A glutamate on one strand of the target, a nuclear transport factor 2 family protein from Agromyces, offered a charged hydrogen-bond partner amid hydrophobic side chains. The starting nanobody met it with its CDR3 loop.

Target sequence: MSTAAVAERNAAIVERFYESERRRDLETWASLWHPAGRQTFPFSKESEVRGINDLRRVTARKFEVRPPYEIHTRVEAFADPHRVLARLRLVMTVPAGAEVNIWCVFHFDDDGRVLEVEEMLDTASAPPVPQ

Starting nanobody: QVQLQESGGGLVQPGGSLRLSCAASGRSFIFYLMSWFRQAPGKEREFVAVAGGGGGRTFYADSVQGRFTVSRDDAKNTVYLQMNSLKPEDTAVYYCAIRNAFSSYPGYDYWGQGTQVTVSA

Modelled complex:
Amino acid sequence: MSTAAVAERNAAIVERFYESERRRDLETWASLWHPAGRQTFPFSKESEVRGINDLRRVTARKFEVRPPYEIHTRVEAFADPHRVLARLRLVMTVPAGAEVNIWCVFHFDDDGRVLEVEEMLDTASAPPVPQ
Amino acid sequence: QVQLQESGGGLVQPGGSLRLSCAASGRSFIFYLMSWFRQAPGKEREFVAVAGGGGGRTFYADSVQGRFTVSRDDAKNTVYLQMNSLKPEDTAVYYCAIRNAFSSYPGYDYWGQGTQVTVSA
Repeated sequence: MSTAAVAERNAAIVERFYESERRRDLETWASLWHPAGRQTFPFSKESEVRGINDLRRVTARKFEVRPPYEIHTRVEAFADPHRVLARLRLVMTVPAGAEVNIWCVFHFDDDGRVLEVEEMLDTASAPPVPQ
Repeated sequence: QVQLQESGGGLVQPGGSLRLSCAASGRSFIFYLMSWFRQAPGKEREFVAVAGGGGGRTFYADSVQGRFTVSRDDAKNTVYLQMNSLKPEDTAVYYCAIRNAFSSYPGYDYWGQGTQVTVSA
């Protein structure tokens, strides 16, 4: 595939990734991962969720309990087509207007499976909270 | 500074009830998941229940499903655990813990000091 075709495929996969999250569709979400894939947290905990079994377990819990929020995505390409930036703005509906920005860098294998998602959450710019 | 304070533990007979509270201070936790964990002597800490906040759902460990009810009062930044039909195996130190509801990281950001629950005849 051309560099452009790889970039288009991978960007489309990122859109499907977040659509599955909006719908809490665990089976679609999990199907996008390489079995040895991992979620990493460069700015937070120096820890990871590694492997499809743990990714499924952690994400099933998240989908079950998370509050409703809108996920607004902006997908941006890198020069390396195996990497994609997702800029997320998550908006709470209760309370209305509370939001947070999250940036995720996706890393893909040659077959378009997700190898890694680096989640970068800026806790310093988290929404103000009433006392 | 964020602080979590559990209360409501005690000694109770089998079949009895207790209500635990965990008050959070230092910030609003409306966008946090608020959870209960427990640790019995000689055992690893285990998940009990979670309240999602903001219209989120609750989830329970199989061992407490149908007997325990988690709830929260977001105006008071407080999570509760109503424990009914208590059994000796529920004896443990109960901890509240909270984590950001937006992050995919499964770990908890803040933990309370714990409150002892003892169920004995």

All structures and binding effects described here were predicted by computer, not measured in a laboratory. Numbering is sequential along each chain rather than by an antibody scheme. Each design was made from the current lead, initially the starting nanobody.

## Design 1: S28N

Ser28 in CDR1 only grazed target Val129. The short version for S28N: likely no change in binding. Asparagine rested against target Pro127, apparently to little benefit, and was not kept.

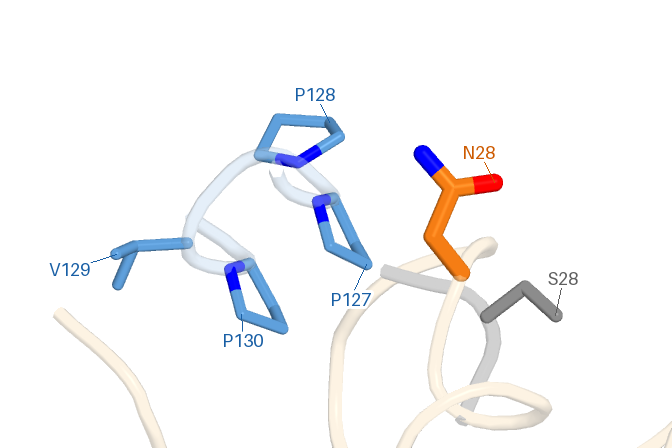
S28N near target Pro127 and Val129, with the old side chain gray, the new one orange and target residues blue. The close-ups each come from a single predicted structure, whose polar contacts are dashed; the text goes by what most predictions agree on, which may be fewer bonds.

## Design 2: R57K/S104P

Arg57 in CDR2 lay against target Glu64, near the like-charged Arg24. Ser104 in CDR3 touched target Gln39 and Phe41 and hydrogen-bonded to Lys62 and the strand glutamate, Glu119. The variant led to a large predicted affinity loss. No reliable pose emerged, but proline lacks both a hydroxyl and a backbone NH, so it probably could not replace serine's bonds.

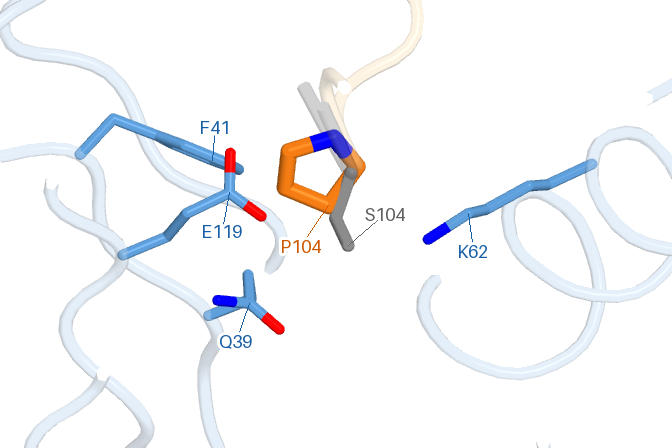
S104P overlaid on the earlier pose, with target Lys62 and Glu119.

## Design 3: G53R/R57E/F102W

Gly53 in CDR2 brushed target Pro67, Arg57 touched Glu64, and Phe102 in CDR3 sat among target Tyr69, Leu90, Met92 and Val100. Engineered into the current lead, these mutations loosened predicted binding. Trp102 added target Arg66 and Pro67, but Arg53 and Glu57 made only glancing contacts. Repulsion between Glu57 and target Glu64 may have contributed.

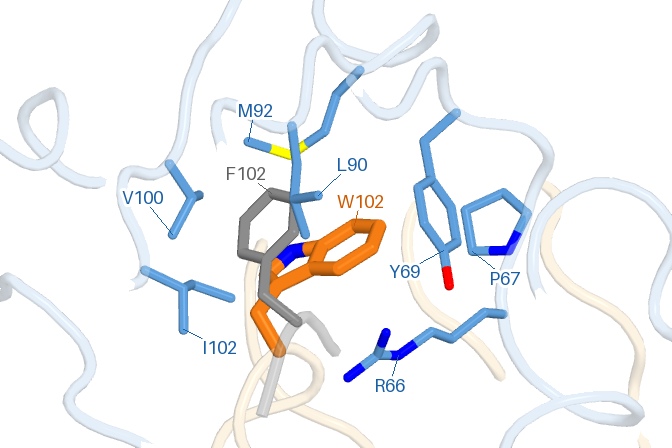
F102W among target Arg66, Pro67, Tyr69 and Met92.

## Design 4: S103D/P106W

In CDR3, Ser103 hydrogen-bonded to target Glu119, and Pro106 rested on target Val49 and Val58. With both replaced, modelled binding dropped sharply, leaving no trustworthy pose. Aspartate may have repelled the glutamate, and tryptophan may have crowded the valines.

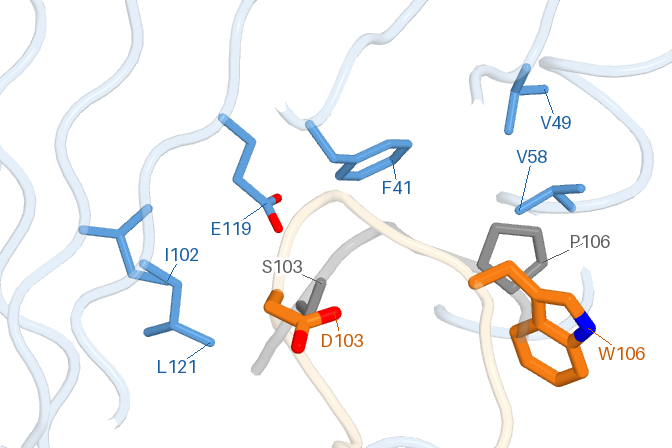
S103D/P106W overlaid on the earlier pose, with target Val49, Val58 and Glu119.

## Design 5: F59Y

Phe59 in CDR2 leaned on the target's helical Arg61 and Glu64. The expected effect on affinity was negligible. Tyrosine kept both contacts, suggesting that the ring sufficed, and the lead stayed unchanged.

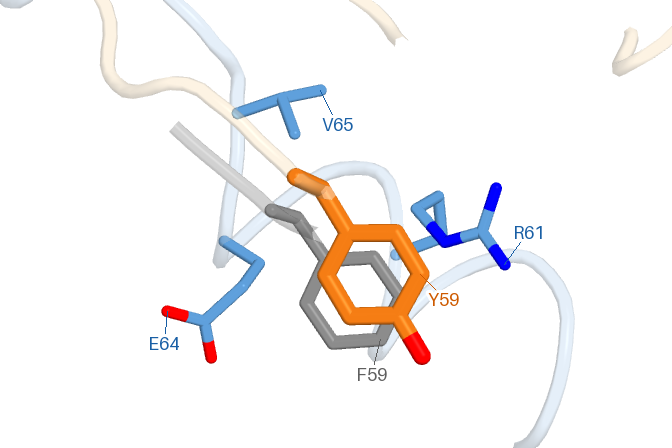
F59Y beside target Arg61 and Glu64.

## Design 6: G52F

Gly52 in CDR2 scarcely reached target Val65. G52F made predicted binding weaker. The ring met target Arg66 and Pro67, but nanobody Ile30, Val50 and Ser104 lost contacts, as though its bulk had shifted the loops.

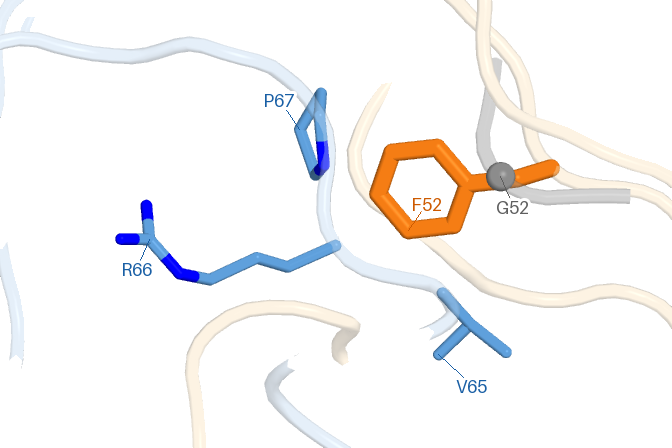
G52F near target Val65, Arg66 and Pro67.

## Design 7: F31M/A101Q/Y105S

Phe31 in CDR1 touched target Met92, while Ala101 and Tyr105 in CDR3 touched target Pro67 and Phe41, respectively. In short: likely better binding, and this became the current lead.

Met31 reached target Pro127, and Gln101 and Ser105 kept their predecessors' partners. Target Val65 lost contact with nanobody Val50 but gained a backbone-to-backbone hydrogen bond with Arg57. Shedding bulky rings may have let the loops settle, though no mutation was tested alone.

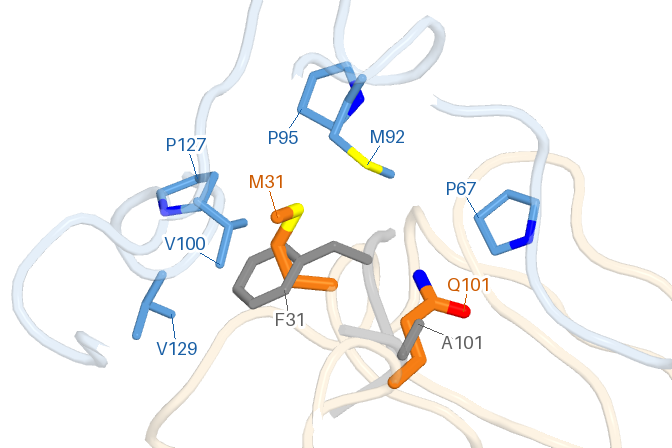
F31M/A101Q with target Pro67, Met92 and Pro127.

## Design 8: G26F/G53A/P106L

Gly26 in CDR1 and Gly53 skimmed target Val129 and Pro67, while Pro106 sat on target Val49 and Val58. The variant brought a steep loss of predicted affinity. Without a dependable pose the cause was unclear, though losing proline's rigidity could have reshaped CDR3.

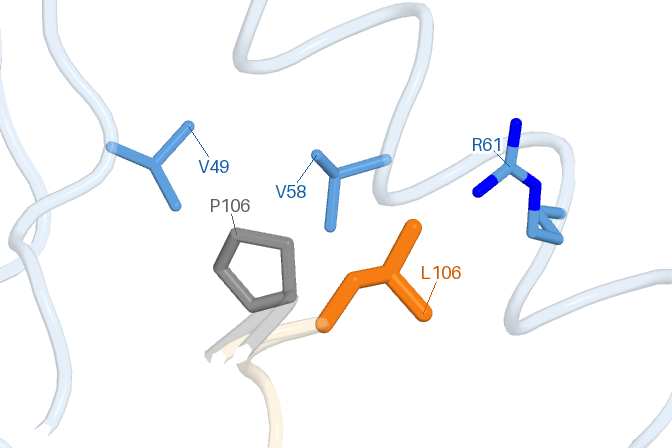
P106L near target Val49, Val58 and Arg61.

## Design 9: G53I/S105K

Gly53 lay at the edge of target Pro67, and Ser105 against Phe41. Built into the current lead, the pair greatly loosened modelled binding. Ile53 contacted target Pro67 and Val94, and Lys105 added Ser44 and Ser47. However, nanobody Arg57 lost its backbone bond and Ile30 left target Pro95, so the new contacts may have displaced better ones.

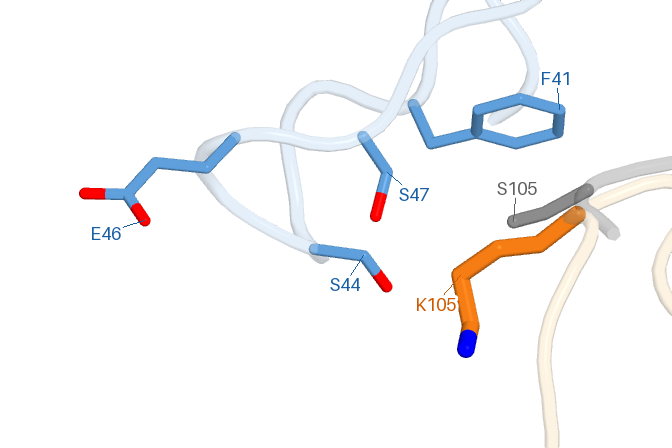
S105K beside target Phe41, Ser44 and Ser47.

## Design 10: G107K

Gly107 in CDR3 lightly touched target Glu46. When lysine was tried, predicted binding rose, and G107K was carried forward. Lys107 hydrogen-bonded to the backbone of target Lys45. That bond probably helped, as might a positive charge near the acidic Glu46.

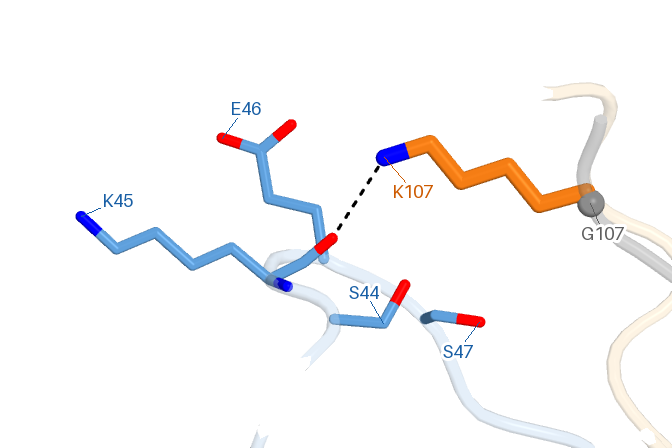
G107K beside target Lys45 and Glu46.

## Design 11: G53N/S103T/S104L

Gly53 bordered target Pro67, both serines bonded to target Glu119, and Ser104 also bonded to Lys62. The computed effect on affinity was strongly detrimental. Asn53 made little contact and Thr103 kept its bond. Leu104 touched more of the target, including Trp29 and Thr59, but lost the side-chain hydrogen bonds, plausibly leaving buried charges unsatisfied.

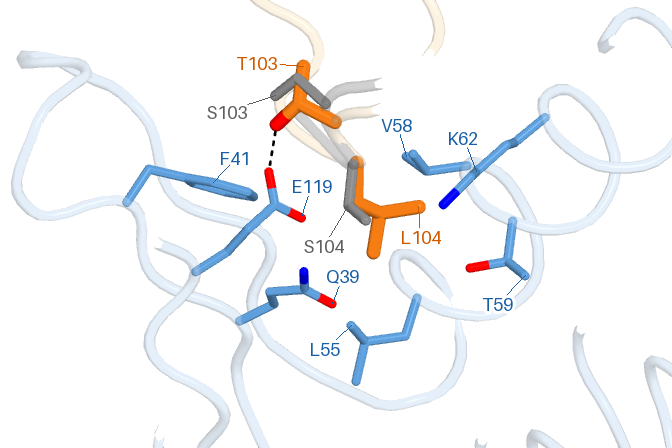
S103T/S104L with target Phe41, Lys62 and Glu119.

## Design 12: F102Y

Phe102 occupied the target's hydrophobic patch around Tyr69 and Leu90. F102Y made predicted binding essentially no different and was not kept. Tyrosine had the same partners, its hydroxyl apparently adding little.

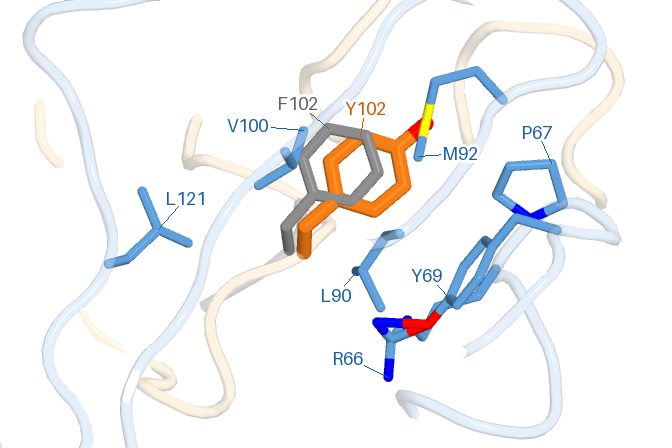
F102Y among target Tyr69, Leu90, Met92 and Val100.

## Design 13: V50A/F102Y/Y110Q

Val50 in CDR2 grazed target Val65, Phe102 held its patch, and Tyr110 in CDR3 had no stable target contact. The short version: likely worse binding. Tyr102 added target Pro67, while Ala50 and Gln110 had no steady partners. The contacts did not explain the loss. Since F102Y alone was neutral, the other mutations may have weakened the loops' internal support.

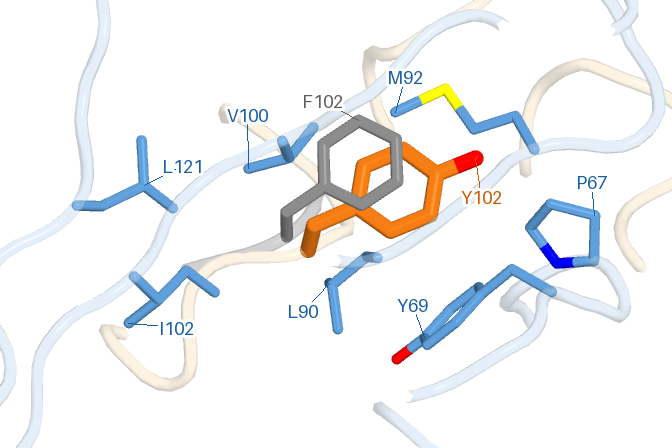
F102Y with target Pro67, Tyr69 and Leu90.

## Design 14: Y32D/R57Y/D109N

Arg57 bonded through its backbone to target Val65, whereas Tyr32 in CDR1 and Asp109 in CDR3 had no lasting target contact. The variant came out near parity in predicted affinity and was not kept. Tyr57 retained the bond and lay against target Val65 and Arg66, perhaps offsetting hydrogen bonds lost by nanobody Ser104 and Ser105.

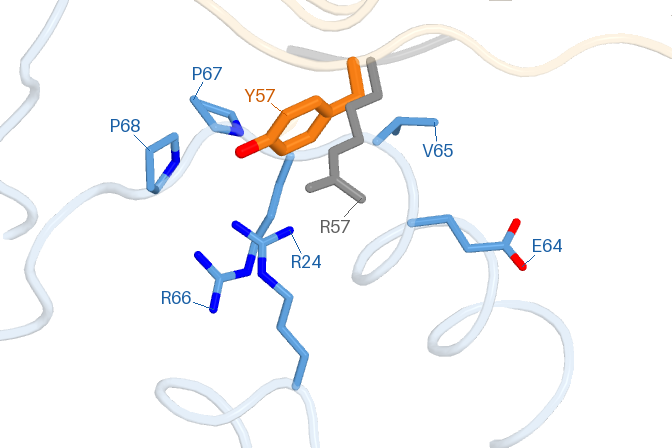
R57Y near target Glu64, Val65 and Arg66.

## Design 15: N100F/F102W

Asn100 in CDR3 touched target Leu121, and Phe102 sat in the hydrophobic patch. Engineered into the current lead, these mutations tightened predicted binding, and both were kept.

Phe100 covered target Val100, Leu121 and Ala126. Trp102 extended to target Arg66 and Pro67, and the backbones of nanobody residues 101 to 103 hydrogen-bonded to Arg66. The larger rings probably filled the patch better. F102W had also appeared in the unfavorable design 3, so its own contribution remained uncertain.

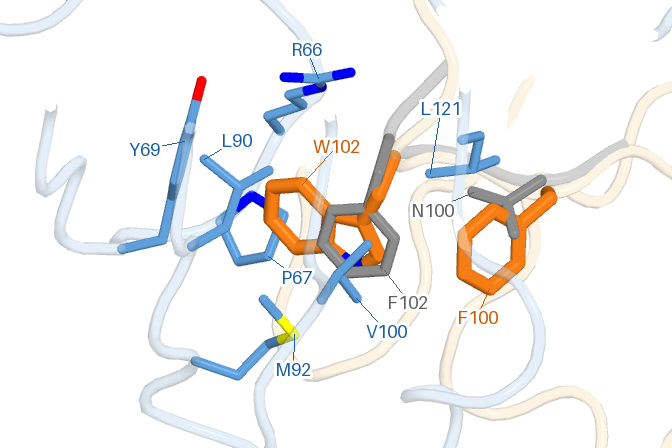
N100F/F102W with target Arg66, Tyr69, Val100 and Leu121.

## Design 16: S28Y/L33Y/S104Y

In CDR1, Ser28 and Leu33 brushed target Pro130 and Val65, while Ser104 bridged target Lys62 and Glu119. With the tyrosines in place, modelled binding dropped. Tyr28 found no steady partner, and Tyr33 met target Val65 and Arg66. Tyr104 bonded to target Leu55 and Thr59 but gave up serine's bridge. Backbone bonds from nanobody Trp102 and Ser103 to target Arg66 also vanished, suggesting a displaced CDR3.

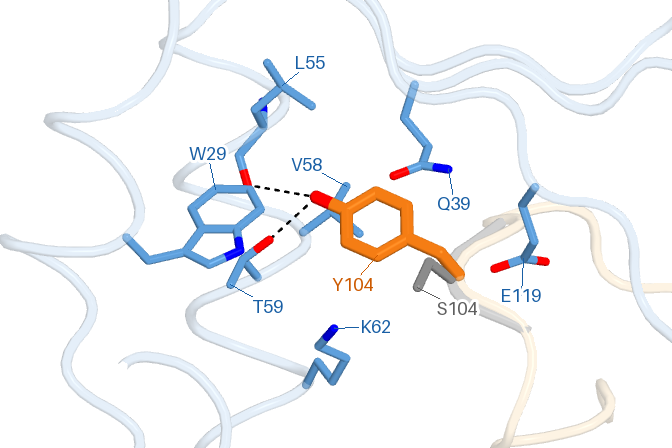
S104Y among target Leu55, Thr59, Lys62 and Glu119.

## What the predictions favored

Design 15 was the best overall, carrying F31M/N100F/A101Q/F102W/Y105S/G107K. It had a confidently modelled interface and was predicted to bind far better than the start.

Final nanobody: QVQLQESGGGLVQPGGSLRLSCAASGRSFIMYLMSWFRQAPGKEREFVAVAGGGGGRTFYADSVQGRFTVSRDDAKNTVYLQMNSLKPEDTAVYYCAIRFQWSSSPKYDYWGQGTQVTVSA

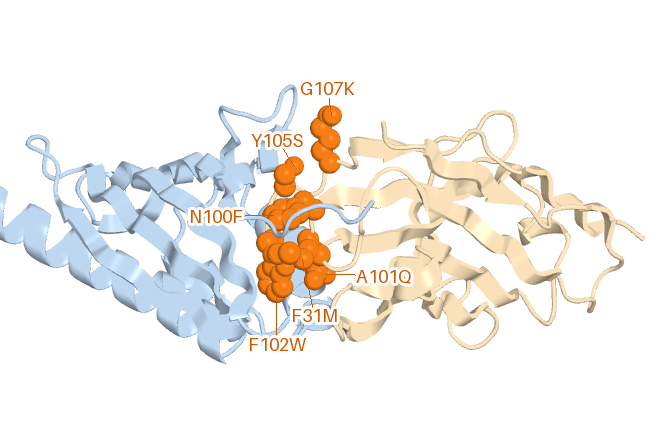
The final complex, with the target pale blue, the nanobody pale orange and mutated side chains as orange spheres.

The predictions favored an interface carried by CDR3, with aromatic rings at 100 and 102 on the hydrophobic patch and backbone bonds to target Arg66. Small hydroxyl side chains at 103 and 104 suited target Glu119, and proline at 106 suited the nearby valines. Lysine at 107 helped on its own, although its hydrogen bond was not evident in the final model. Met31, Gln101 and Ser105 were favored as a group, and either phenylalanine or tyrosine served at 59.

The predictions argued against bulk at nanobody position 52 and against replacing Gly53, Ser104 or Pro106, though those three were only changed alongside other mutations. Above all, they disfavored extra contact gained at the cost of Ser104's side-chain bond to target Glu119.